# Mutating a nanobody against a phage-associated protein

The site on this phage-associated protein from Pseudomonadota mixes hydrophobic side chains with lysines, arginines and glutamines, on helices and an adjoining strand. A binder must cover the nonpolar surface while accommodating positive charges and polar groups that need water or a hydrogen-bond partner. All structures and binding outcomes here are computed predictions, not experimental measurements.

Target sequence: MQVLLGEDFKRALKNYPKEDRRKIAEFIAHVQQNGLSGLPGRNKSSDNVPADDPQWLEKVRFAQRHNLWHYHIGIPKYNGGRYGDLTSAYILHYTLCDGFIKIIGFDRHPPFILPDIPK

Starting nanobody: AVQLQASGGGFVQPGGSLRLSCAASGFTSSIKIMGWFRQAPGKEREFVSAIILALDFAYYADSVKGRFTISRDNSKNTVYLQMNSLRAEDTATYYCAAANKIYVNRLNLEDVDYWGQGTQVTVSS

Numbering is sequential along each chain and follows no antibody scheme. Residues belong to the nanobody unless marked as the target's.

At the start, the CDR2 loop places A54 against target K10, L55 against target L13 and A25, and F57 against target K18, R21 and R22. L55 and D56 both make backbone hydrogen bonds to target R21. In CDR3, I102 meets target I28 and makes a backbone hydrogen bond to target Q32, while V104 rests on target A25. Each step mutates the best design so far, and only improvements carry forward.

## The CDR2 and CDR3 contact surface

Step 1, L55W + V104Y, enlarges two residues that share target A25. The variant comes out far behind in the prediction, with no reliable placement on the target. One or both aromatic rings may be too bulky for space that aliphatic side chains filled.

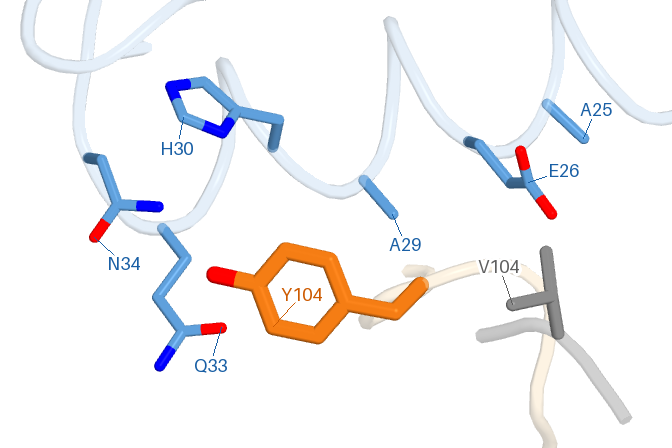
V104Y is overlaid on the earlier pose near target A25, E26, A29 and H30, with the old side chain gray, the new one orange and target residues blue. These views use one predicted model apiece and draw its polar contacts as dashes; the discussion ignores those that don't recur across predictions.

Step 2 is D56E + K101Y. D56 has its backbone hydrogen bond to target R21, and K101 grazes target Q32. By the score, the pair is far inferior, and the binding mode becomes uncertain. Either the longer acid or the exchange of a flexible cation for a ring could be responsible.

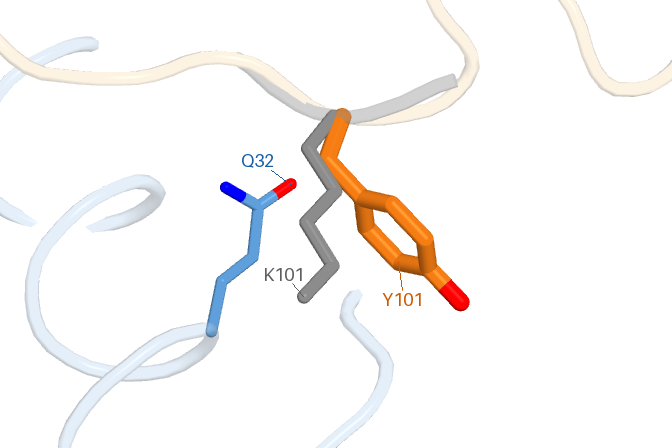
K101Y is laid onto the earlier pose beside target Q32.

In step 3, F57Y + L109V adds a hydroxyl to the ring lying against target K18, R21 and R22, and shortens a residue with no lasting target contact. The variant comes out ahead and becomes the best design so far. Y57 lies against target R22 and A25, while V109 stays out of the interface. Tyrosine may suit this partly charged surface by pairing a flat ring with a polar tip, though its effect cannot be separated from that of L109V.

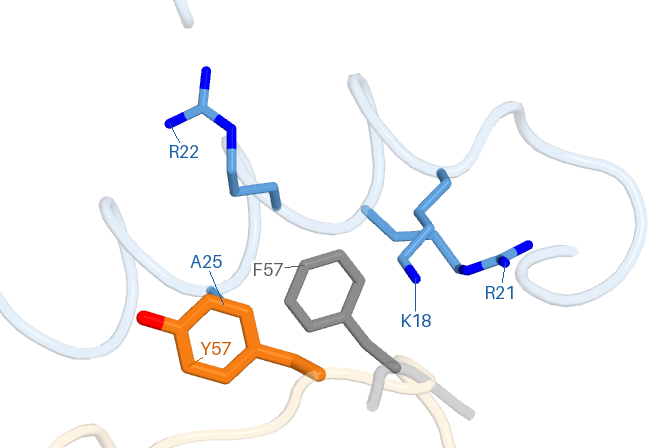
F57Y is shown with target K18, R21, R22 and A25.

Step 4, Y57S + K101R, replaces that tyrosine on target R22 and A25, along with the lysine that now brushes target Q2. The result is far inferior by the score, and no dependable complex emerges. Serine probably gives up the ring's packing, and arginine may fit poorly despite keeping the charge.

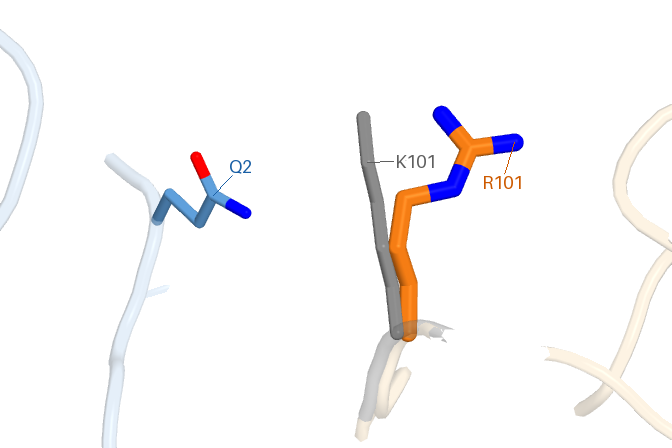
K101R is superimposed on the earlier pose next to target Q2.

## The contact loops and their flanks

Step 5 makes I52V + E110S, in CDR2 and CDR3 respectively, where neither residue consistently touches the target. This design is superior by the score, so both mutations join those of step 3. V52 and S110 also lack steady contacts, so direct interactions do not explain the gain. An effect on loop shape is possible.

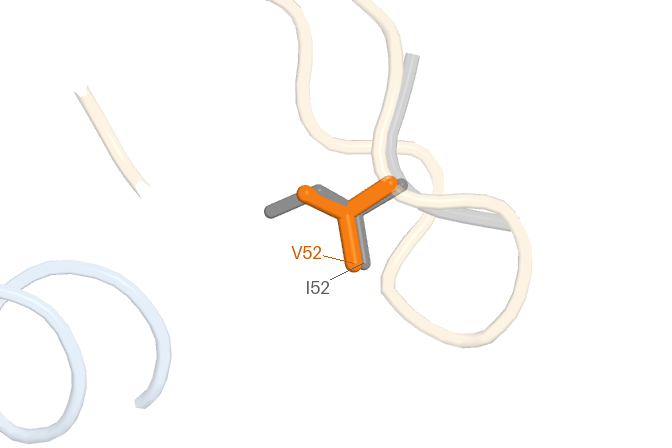
I52V is shown with no target residue near enough to draw.

Step 6 introduces L55I + K101F. At this point L55 sits against target L13, I24 and A25, and K101 against target Q2. The prediction puts the variant far behind and cannot place it with confidence. Isoleucine branches closer to the backbone than leucine and may fit this hydrophobic patch less well, but the phenylalanine could equally be the cause.

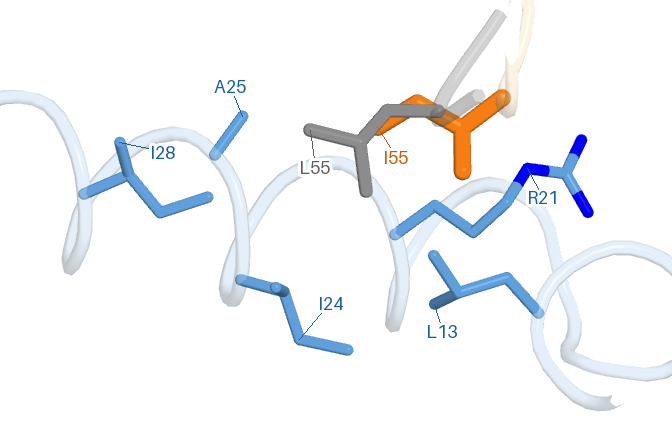
L55I is overlaid on the earlier pose among target L13, R21, I24, A25 and I28.

Step 7, Y57F + K101R, removes the hydroxyl from the ring on target R22 and A25 and changes the cation at target Q2. It is far inferior by the score, with no well-defined docking. Phenylalanine supported a pose in the starting design, which casts suspicion on K101R, although the surrounding sequence has since changed.

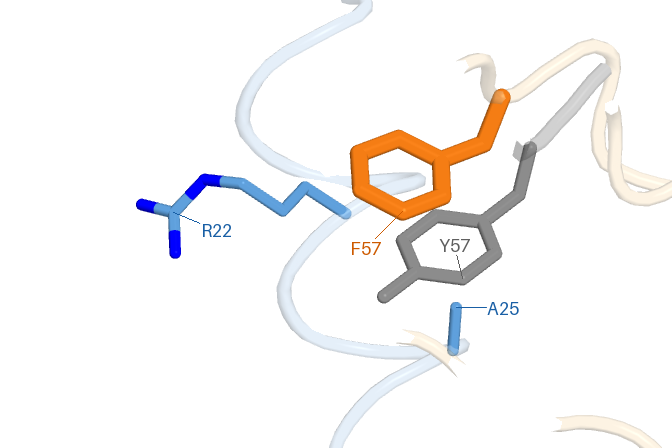
Y57F appears beside target R22 and A25.

In step 8, Y57A + Y103S removes two rings, the first lying on target R22 and A25 and the second skimming target Q32. The variant comes out far behind, its position unresolved. Lost packing at residue 57 is a plausible cause, and Y103 might also help shape CDR3.

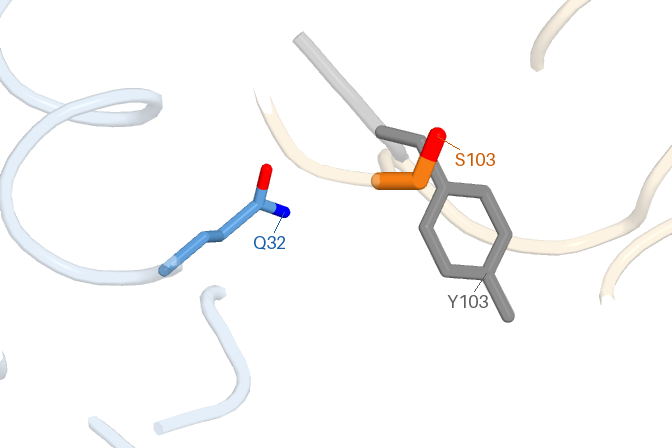
Y103S is laid onto the earlier pose near target Q32.

## Around the target's strand and Q32

Step 9 is A54L + I102V. A54 touches target K10, while I102 now contacts target L5 and retains its backbone hydrogen bond to target Q32. The variant is inferior by the score. Its pose shifts: L54 reaches target L5 as well as K10, and V102 moves to target A25 and I28, keeping the hydrogen bond.

Elsewhere, D56 gains a backbone hydrogen bond to target R21, Y57 trades target A25 for K18, V104 trades target I28 for E26, and the nanobody's K32 no longer lies near target K10. The larger residue at 54 or the smaller one at 102 may displace the loops, exchanging some nonpolar partners for less suitable charged ones.

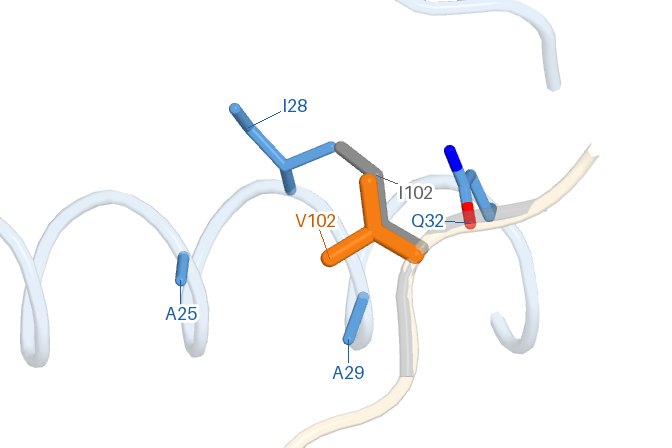
I102V is shown with target A25, I28, A29 and Q32, with the old binder laid onto the new pose.

Step 10, A54I + I102Q, changes the same residues, in contact with target K10 and L5 respectively. The pair comes out far behind in the prediction and yields no trustworthy pose. Isoleucine may crowd position 54, and a polar amide is probably a poor partner for target L5.

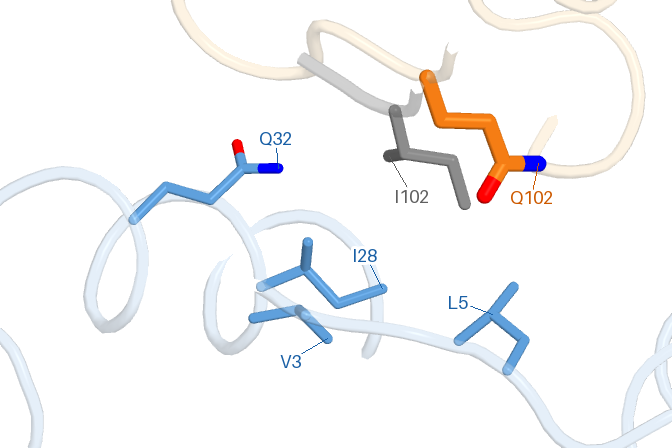
I102Q is drawn with target V3, L5, I28 and Q32.

Step 11 applies K101Y + Y103G to the lysine on target Q2 and the tyrosine lightly touching target Q32. By the score it is far inferior, and the nanobody has no clear placement. Glycine may loosen the loop, or the lysine may be hard to replace.

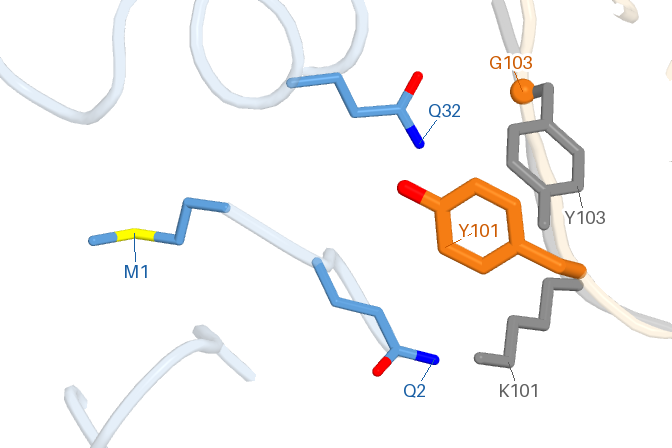
K101Y + Y103G is overlaid on the earlier pose with target M1, Q2 and Q32.

## The periphery and the helical face

Step 12, R106Y + N108R, alters two CDR3 residues that lack persistent target contacts. The variant comes out far behind, without a reliable pose. The contacts offer no explanation, though these residues might support the loop's conformation.

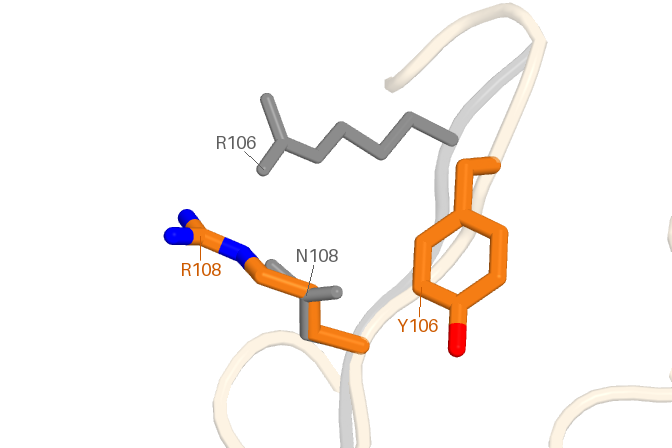
R106Y + N108R is laid onto the earlier pose, with no target residue close enough to show.

In step 13, L55I + K101I puts isoleucine in place of both the leucine on target L13, I24 and A25 and the lysine on target Q2. The design is far inferior by the score and its docking is uncertain. As in step 6, altered branching and loss of the lysine remain inseparable explanations.

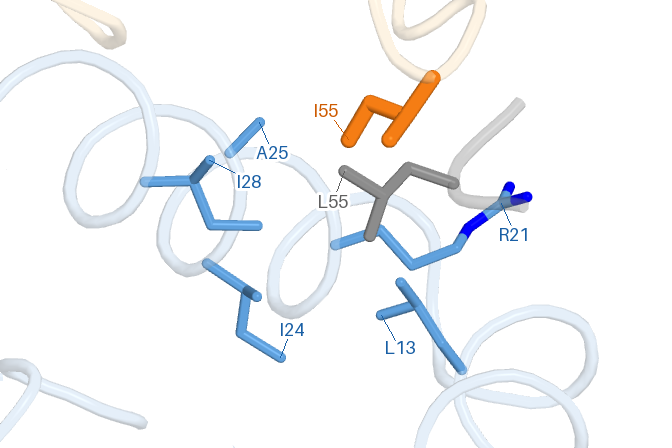
L55I is shown among target L13, R21, I24, A25 and I28.

Step 14 makes K32S + I33T in CDR1. The nanobody's K32 lies near the like charge of target K10, while I33 has no steady target contact. The variant comes out ahead in the prediction and becomes the best design so far. Neither new residue holds a contact, and the close pairing of positive charges is gone. Reduced repulsion is a likely reason, although I33T may contribute.

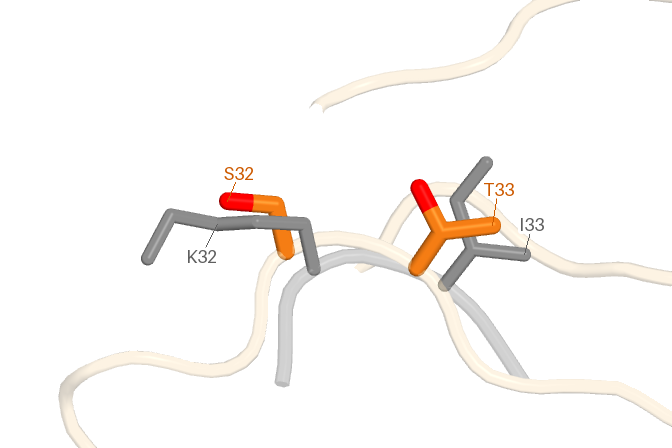
K32S + I33T appears with no target residue within drawing distance.

Step 15, Y57F + N105R, changes the tyrosine on target R22 and A25 and an asparagine that just reaches target A29. It is far inferior by the score. R105 lies against target A29, but F57 keeps only target A25, and L55 loses its backbone hydrogen bond to target R21. The hydroxyl may help seat CDR2, or the added cation may disturb the approach to this basic site.

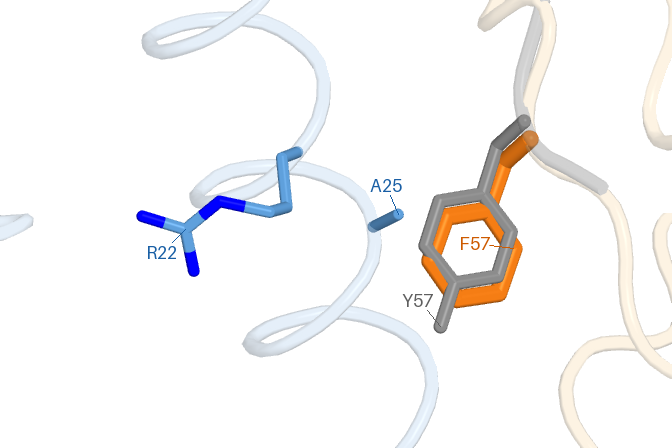
Y57F is drawn with target R22 and A25.

## The complete interface

The best design overall is that of step 14, carrying K32S + I33T + I52V + F57Y + L109V + E110S. It comes out far ahead of the start, and its interface is predicted with confidence.

Final nanobody: AVQLQASGGGFVQPGGSLRLSCAASGFTSSISTMGWFRQAPGKEREFVSAIVLALDYAYYADSVKGRFTISRDNSKNTVYLQMNSLRAEDTATYYCAAANKIYVNRLNVSDVDYWGQGTQVTVSS

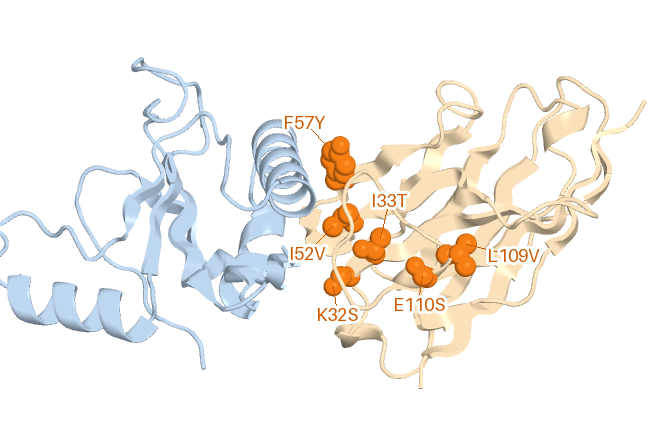
The final complex shows the target in pale blue and the nanobody in pale orange, with side chains that differ from the start as orange spheres.

The predictions favor an aliphatic core: L55 on target L13, I24 and A25, I102 on target L5, and V104 on target A25, I28 and A29. Backbone hydrogen bonds secure it, linking L55 to target R21 and both I102 and V104 to target Q32. Around this core they favor a small residue at 54 beside target K10, tyrosine at 57 against target R22 and A25, lysine at 101 against target Q2, and a neutral residue at nanobody position 32.

They argue against positive charge near target K10, large rings at 55 and 104, isoleucine at 55, small side chains at 57, a polar side chain at 102 and replacement of K101. CDR3 residues with little target contact, such as Y103, R106 and N108, also deserve caution. Because every mutation comes in a pair, each single-position preference is an inference. Overall, predicted binding is best when the nonpolar core is preserved and changes are confined to its edges and surroundings.